Target, PTS glucose transporter subunit IIA from Lactobacillus acetotolerans: MAIDKGTALLAPANGRVIALSKTSDTVFSKGTMGQGFGLIPSDGHVVAPVSGTISMIADTKHAVGITSKEGLEVLVHMGVDTVGLKGKPFTIAIKNGQKVNAGEPIATMDLNFIKEKKLDTTIMVVITNSHEKVDGLDATEGETKAGTIVAHAYLKASEENTSGKKLSYDDLATFIIKNVGGKKNIKSVI

Starting design, an 88-residue minibinder: SLSEEELWRQVADNKTHFVANARALQSSDDPTMRKIHAKNARKAMENVKILYIYLGILTPDEDEELVREFKKLMKENGIDPDLLDLIL

Modelled complex:
């Protein structure tokens, strides 16, 4: 088996990385939204945790989605239950469709505003299609700086071209169960 | 080759994933998160369809039977089955 270091995810802000399971929102902490990690920010300057294309910006600006070149849908959700703040503490520095490099500024959070509303400032970084794409994710907990690699997502093995082509149901079933038995790209098995 | 035991494990896993996201869809007041939950639930249901076809239980044209099963699954888990319209 080739050693696979996975897709790196950067800390989205200065602060402290925590396991996603320790975040206060049960949908995130139970993994319903996907695999990832939490970060308790020490300041409000938010950067892209992965390179890709901005694929979503919430109307209320509390969340940004980035699609990586590997097809990972990475969500950066700023604070817990912050949809109700109607965008007030958030400034977005990017546009839908914009390409970004990992570490590039994407948003600013007014942490004091969020704390005054008695809301949790924790940033959740999750791969929302991780059920389909990700075998596992390792995160390094502890104090960090924005742009530091803090996690690796290990992609499910895929040898088939799935972009727009019709596949047999045998092929599709193989994709679904691929990472239970662990298949890799043939080039990586040499 | 795909073992039948592993295929059934994946059916169960995808149903669990469907229920978790459908429940989250029902209880969420965040339009952005609701879209993600709906997308995840839909993909899980599609995966079950694929697995059923491979298992020989369903043919590709039997969507109505799959829909009835998933509405029943939703009801059994306290989820409004009319939410399936948002998922599909």
């Amino acid at each position: 088996m080739a050693i696979d270091k996975g897709t790196a995810l950067l800390a989205p802000a200065n602060g402290r990385v925590i396991a996603l399971s320790k975040t206060s929102d049960t949908v995130f902490s139970k993994g319903t939204m996907g695999q990832g990690f939490g970060l308790i920010p020490s300041d409000g300057h938010v950067v892209a945790p992965v390179s890709g294309t901005i694929s979503m910006i919430a109307d209320t600006k509390h969340a940004v989605g980035i699609t990586s070149k590997e097809g990972l849908e990475v969500l950066v959700h700023m604070g817990v239950d912050t949809v109700g703040l109607k965008g007030k503490p958030f400034t977005i520095a990017i546009k839908n469709g914009q390409k970004v490099n990992a570490g590039e500024p994407i948003a600013t959070m007014d942490l004091n505003f969020i704390k005054e509303k008695k809301l949790d400032t924790t940033i959740m970084v999750v791969i929302t299609n991780s059920h389909e794409k990700v075998d596992g994710l390792d995160a390094t907990e502890g104090e960090t700086k924005a742009g530091t690699i803090v996690a690796h997502a290990y992609l499910k093995a895929s040898e088939e071209n799935t972009s727009g082509k019709k596949l047999s149901y045998d092929d599709l079933a193989t994709f679904i169960i691929k990472n239970v038995g662990g298949k890799k790209n043939i080039k990586s098995v040499i | 080759s795909l073992s039948e035991e592993e295929l059934w494990r994946q059916v169960a896993d995808n149903k669990t994933h469907f229920v978790a996201n459908a429940r989250a869809l029902q209880s969420s007041d965040d339009p952005t998160m609701r879209k993600i939950h709906a997308k995840n639930a839909r993909k899980a249901m599609e995966n079950v369809k694929i697995l059923y076809i491979y298992l020989g239980i369903l043919t590709p044209d039997e969507d109505e039977e799959l829909v009835r099963e998933f509405k029943k699954l939703m009801k059994e888990n306290g989820i409004d089955p009319d939410l399936l319209d948002l998922i599909l």

The site ran from a largely hydrophobic patch on the target (V27, M33, M56, L75), bordered by H62 and H77, past H131 and E132 to a helix bearing L172 and I176. The binder met it with two helices and their connecting loop. All structures and binding effects described here were computed, not measured. Each variant was compared with the reference, the best design up to that point.

## Variant 1: D30S

The binder's loop residue D30 hydrogen-bonded to target H62 and lay against V83. The predicted reading of D30S was a large loss in affinity. No reliable pose emerged. Serine, shorter and uncharged, probably could not replace the carboxylate beside the histidine.

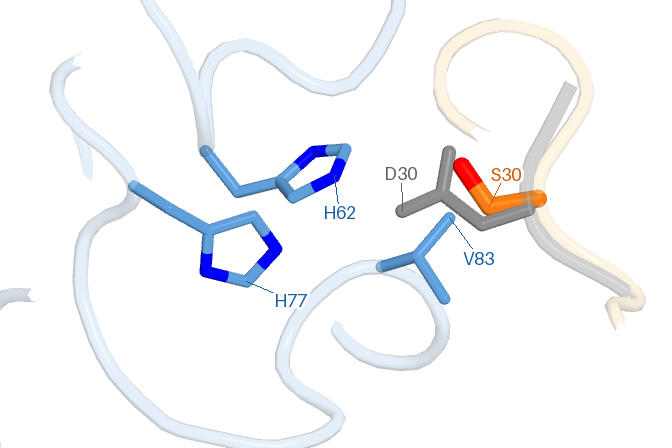
D30S on the earlier pose near H62, H77 and V83, with the old side chain gray, the new one orange and target residues blue. Here and below, any dashes link polar atoms that lie close in one sampled model; the text counts only contacts that most of the models share.

## Variant 2: A24D and L51A

The binder's A24, in helix 1, rested on target V27, while L51, in helix 2, had no lasting contact. The A24D/L51A variant was predicted to engage the target far less strongly than the reference. Its placement was uncertain. A charge against valine would be costly, although trimming L51 may also have weakened the fold.

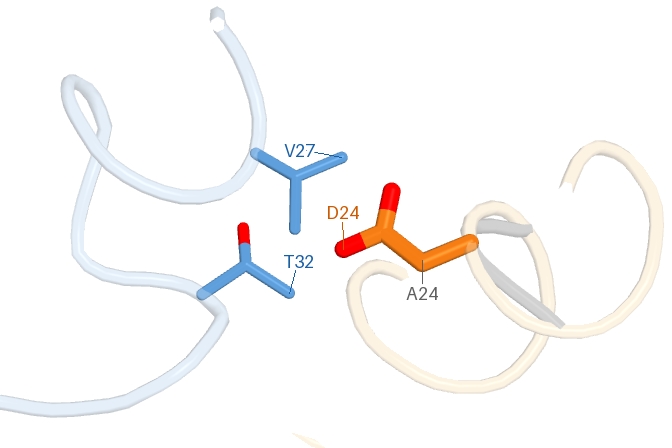
A24D on the earlier pose, with target V27 and T32.

## Variant 3: P60R

P60 lay in a binder loop, without regular target contact. With P60R, the binder appeared in the model to bind much less tightly. The arginine only grazed target D170, the pose moved, and binder A24 left target V27. Proline's rigidity may have been shaping the loop.

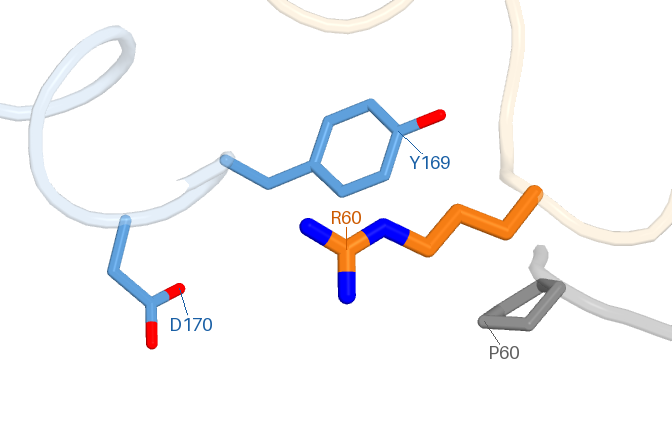
P60R with target Y169 and D170.

## Variant 4: A20I and I36M

The binder's A20, in helix 1, brushed target T32, and I36, in helix 2, packed against target M33, L75 and T128. The modeled complex suggested that A20I with I36M greatly loosened binding. No dependable pose was found. Added bulk at 20 or a more flexible chain at 36 could have spoiled the fit.

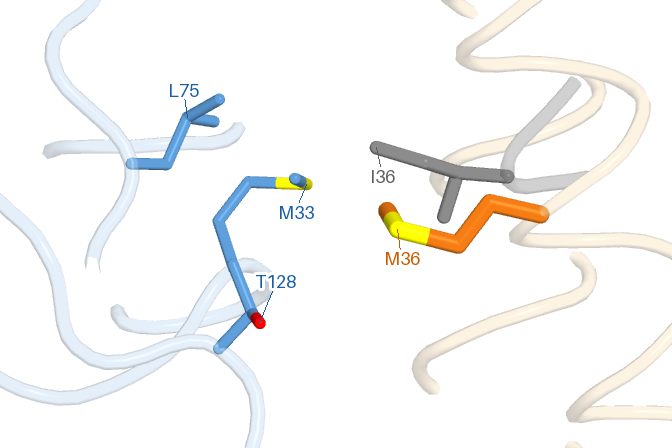
I36M with target M33, L75 and T128.

## Variant 5: L51M

This variant changed the binder's L51 alone, a residue without persistent target contact. For L51M, the prediction was a steep drop in affinity. Methionine made no stable contact either, yet the pose shifted. The contacts left this result unexplained.

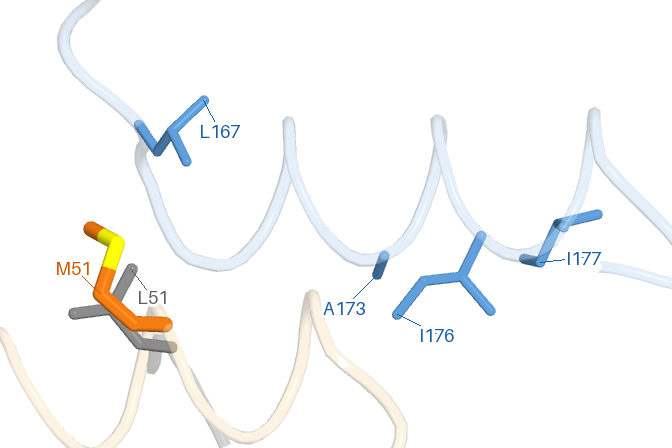
L51M with target L167, A173, I176 and I177.

## Variant 6: D13L

The binder's D13, in helix 1, hydrogen-bonded to target H131. The D13L variant was computed to engage the target far more weakly. Leucine found no regular partner, and binder A24 lost target V27. The hydrogen bond had probably helped hold the whole helix in position.

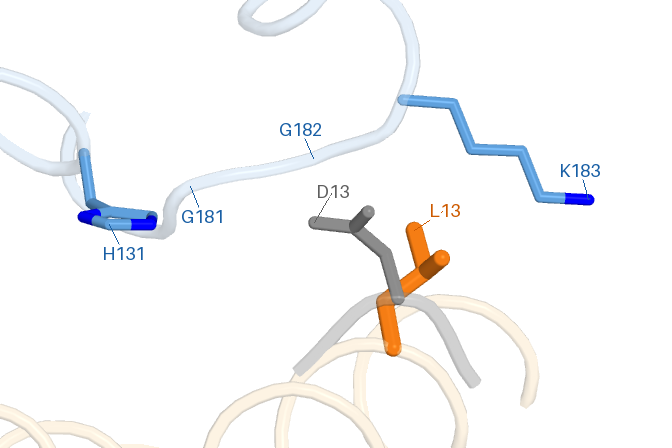
D13L with target H131 and G181 to K183.

## Variant 7: E6R and N21I

In the binder's first helix, E6 had no consistent target contact and N21 skimmed target T32. With E6R and N21I, predicted binding was much less tight. The pose moved, although R6 found no partner and I21 still only skimmed T32. Neither contact accounted for the loss.

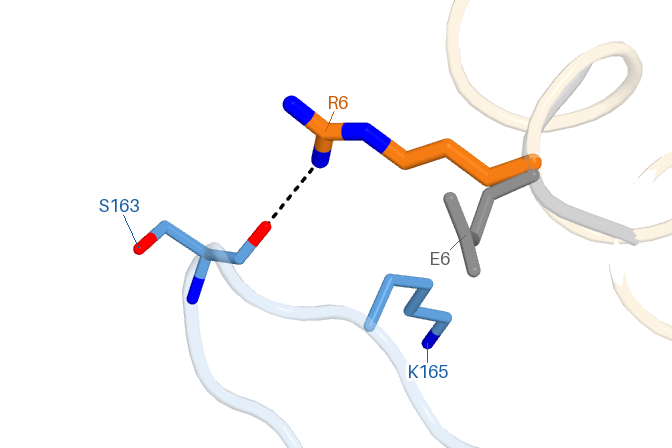
E6R with target S163 and K165, the old binder overlaid on the new pose.

## Variant 8: H17R and K43P

The binder's H17 (helix 1) lay against target H131, and K43 (helix 2) against target E132. Modeling suggested that H17R with K43P loosened binding severely. The complex had no trustworthy arrangement. Proline within a helix breaks backbone hydrogen bonding and was the likelier cause, but arginine was not tested alone.

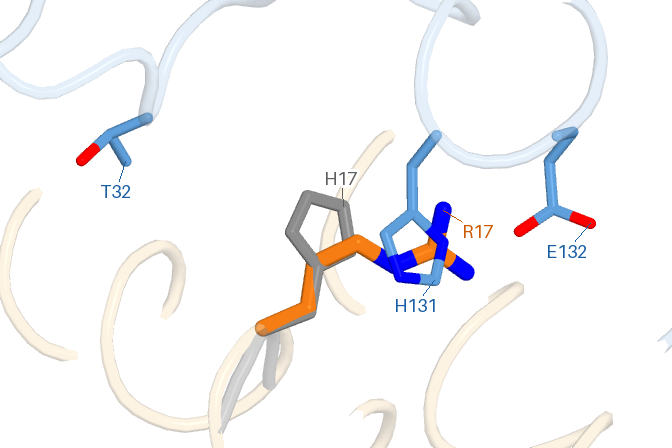
H17R on the earlier pose, with target T32, H131 and E132.

## Variant 9: N21G and M33Q

The binder's N21 lightly touched target T32, while its M33, in helix 2, nestled against the target's own M33, L75 and H77. The computed verdict on N21G with M33Q was a large loss in affinity. No convincing pose remained. Glutamine brought a polar amide to a greasy patch, and glycine may have destabilized helix 1.

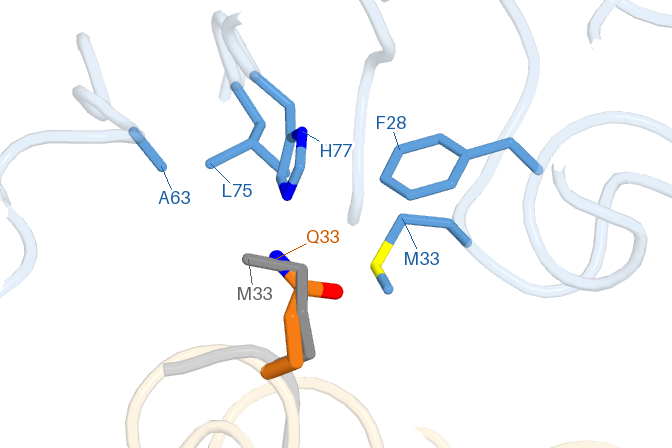
M33Q on the earlier pose, with target F28, M33, L75 and H77.

## Variant 10: A20V and I36L

The binder's A20, at the edge of target T32, and I36, against target M33, L75 and T128, were changed again. The A20V/I36L variant was predicted to engage the target far less strongly. V20 remained a glancing contact, and L36 kept M33 and L75 but lost T128. As the pose moved, binder D13 lost its bond to H131 and A24 left V27. Side-chain shape probably mattered at one or both positions.

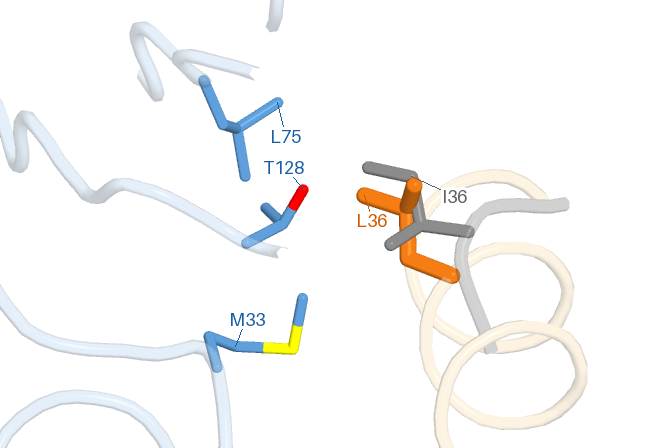
I36L with target M33, L75 and T128.

## Variant 11: E46Q

The binder's E46, in helix 2, had no sustained target contact. With E46Q, the binder appeared in the model to bind more tightly, and this variant became the reference. Q46 also lacked a partner, and binder I50 lost target I176, so contacts did not explain the gain. Removing a negative charge may have eased repulsion from acidic target residues such as E132 and D170.

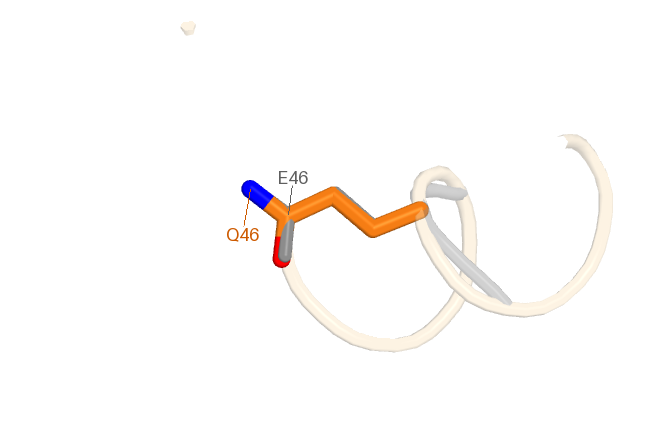
E46Q, with the old binder overlaid on the new pose and no target residue near enough to draw.

## Variant 12: Q10F

In the new reference, the binder's Q10, in helix 1, hydrogen-bonded to target Y169. The modeled complex suggested that Q10F left binding about the same, and the mutation was not kept. Phenylalanine made only slight contact with Y169, so the hydrogen bond seemed dispensable.

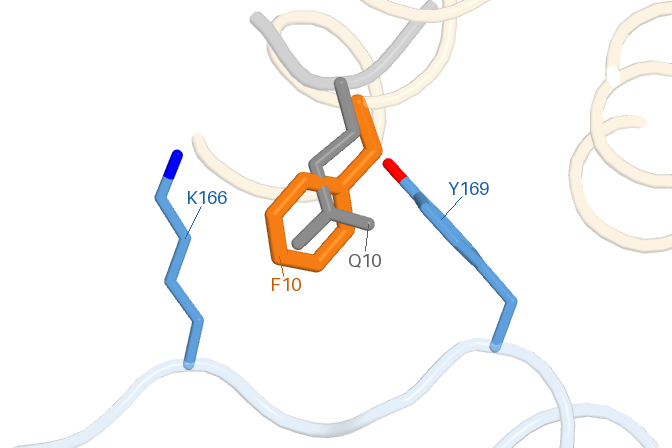
Q10F with target K166 and Y169.

## Variant 13: N14E

One turn further along, the binder's N14 also hydrogen-bonded to target Y169. The prediction for N14E was a sharp fall in affinity. Glutamate merely brushed target H131, the pose shifted, and hydrogen bonds from binder Q10 to Y169, D13 to H131 and N47 to E132 disappeared. A longer, charged side chain apparently disrupted this polar network.

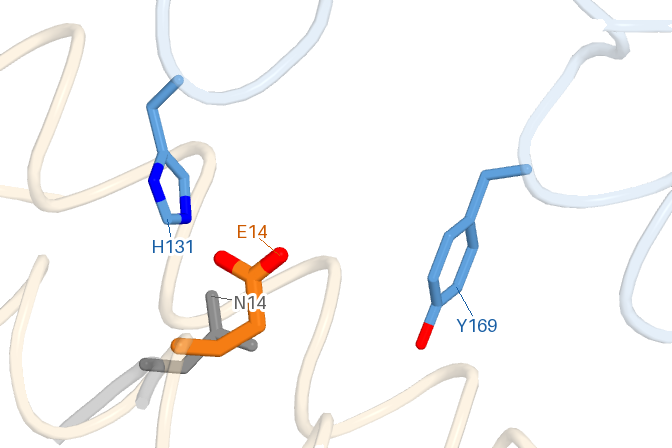
N14E with target H131 and Y169.

## Variant 14: D30F and L51F

The binder's D30 bonded to target H62 and touched V83, and L51 now leaned on target Y169. The D30F/L51F variant was computed to engage the target far more weakly. It had no credible pose. As with serine, losing the carboxylate at 30 might have sufficed, though either new ring could have crowded the interface.

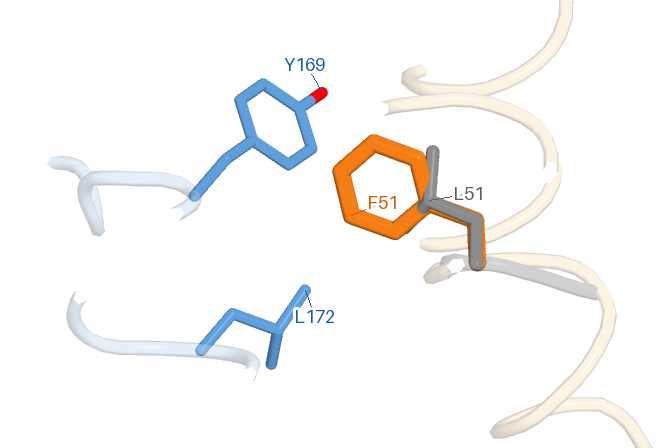
L51F on the earlier pose, with target Y169 and L172.

## Variant 15: L51A and Y54F

In the binder's second helix, L51 touched target Y169, and Y54 lay against target F175 and I176. With L51A and Y54F, binding was expected to be much less tight. The binder's position became uncertain. Every variant that replaced L51 had fared badly, which cast suspicion on that mutation, but the lost tyrosine hydroxyl could also have mattered.

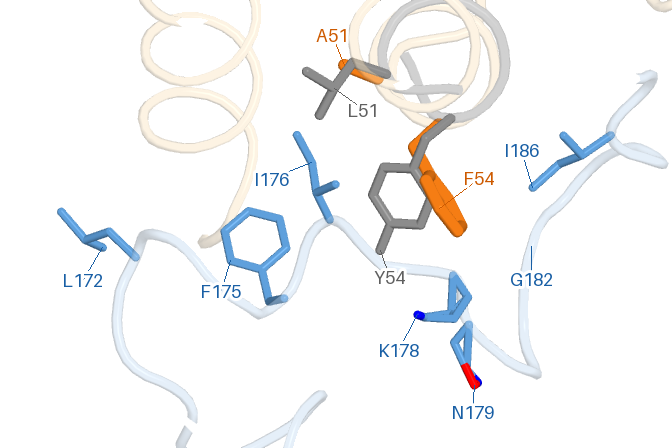
Y54F and L51A, with target residues including L172, F175 and I176.

## Variant 16: R9T and A20M

The binder's R9, in helix 1, sat near the like-charged target K166, and A20 grazed target T32. Modeling suggested that R9T with A20M loosened binding. T9 had no regular contact, M20 packed against T32, and the pose shifted. Any relief of repulsion may have been outweighed by bulk at 20, where each enlargement had accompanied a loss, always alongside another mutation.

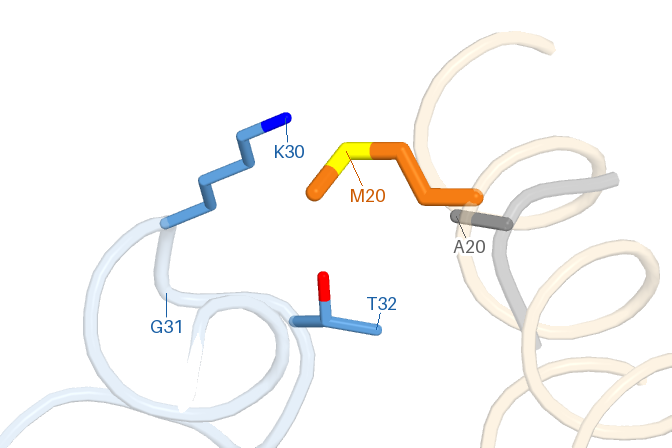
A20M with target K30, G31 and T32.

## Variant 17: K15R and T32V

The binder's K15, in helix 1, had no lasting target contact, and its T32, in helix 2, rested on target M56 and A58. The predicted reading of K15R with T32V was a gain in affinity, and both were kept. R15 had no steady partner, V32 retained M56 and A58, and binder D30 gained a hydrogen bond to target H77. Replacing a hydroxyl with a methyl plausibly suited these nonpolar neighbors, although the two mutations were never separated.

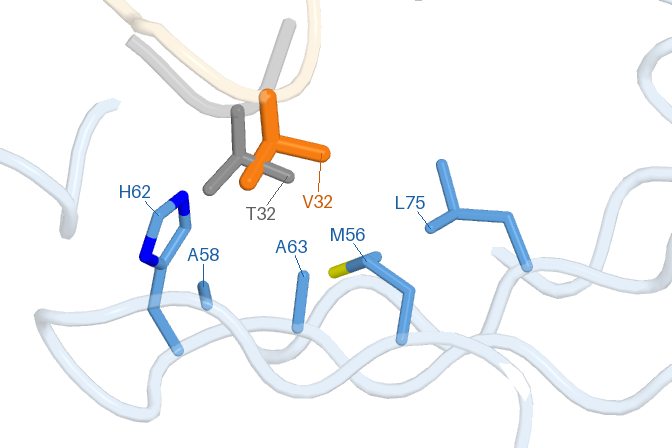
T32V with target M56, A58, H62, A63 and L75.

## What the predictions favored

The best design carried K15R, T32V and E46Q, and was predicted to bind better than the start, with a confidently modeled interface.

Final design: SLSEEELWRQVADNRTHFVANARALQSSDDPVMRKIHAKNARKAMQNVKILYIYLGILTPDEDEELVREFKKLMKENGIDPDLLDLIL

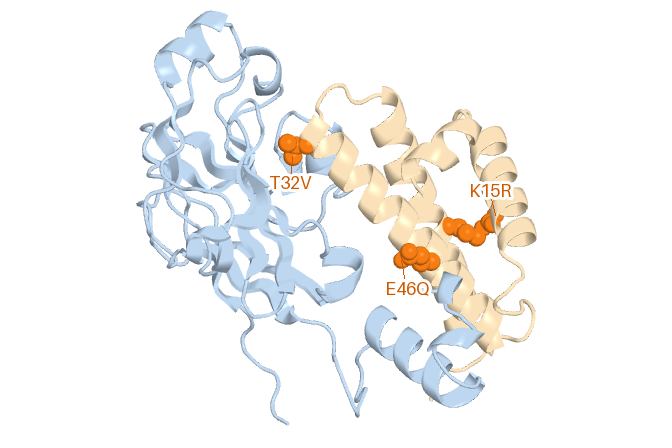
The final complex, with the target pale blue, the binder pale orange and side chains differing from the start as orange spheres.

The predictions favored a closely fitted nonpolar cluster on the binder: V32 against target M56 and A58, M33 against target V27, F28 and M33, I36 against target M33, L75 and T128, and a small A24 against V27. At the other end, binder I50 and Y54 covered the target's L172 to I176 stretch, with leucine preferred at 51.

Around this packing, the models favored short polar side chains: binder D30 for target H62 and H77, D13 for H131, N14 for Y169, N40 for the T128 backbone and N47 for E132. Binder H17 rested on target H131, and K43 formed a salt bridge with D170. Neutral glutamine outperformed glutamate at 46, while position 10 tolerated phenylalanine.

Single mutations argued against giving up the binder's D13, D30, L51 or P60, and against glutamate at 14. Paired mutations gave less certain warnings against bulk at 20, polar groups at 24 or 33, reshaping I36, and proline or glycine within the helices.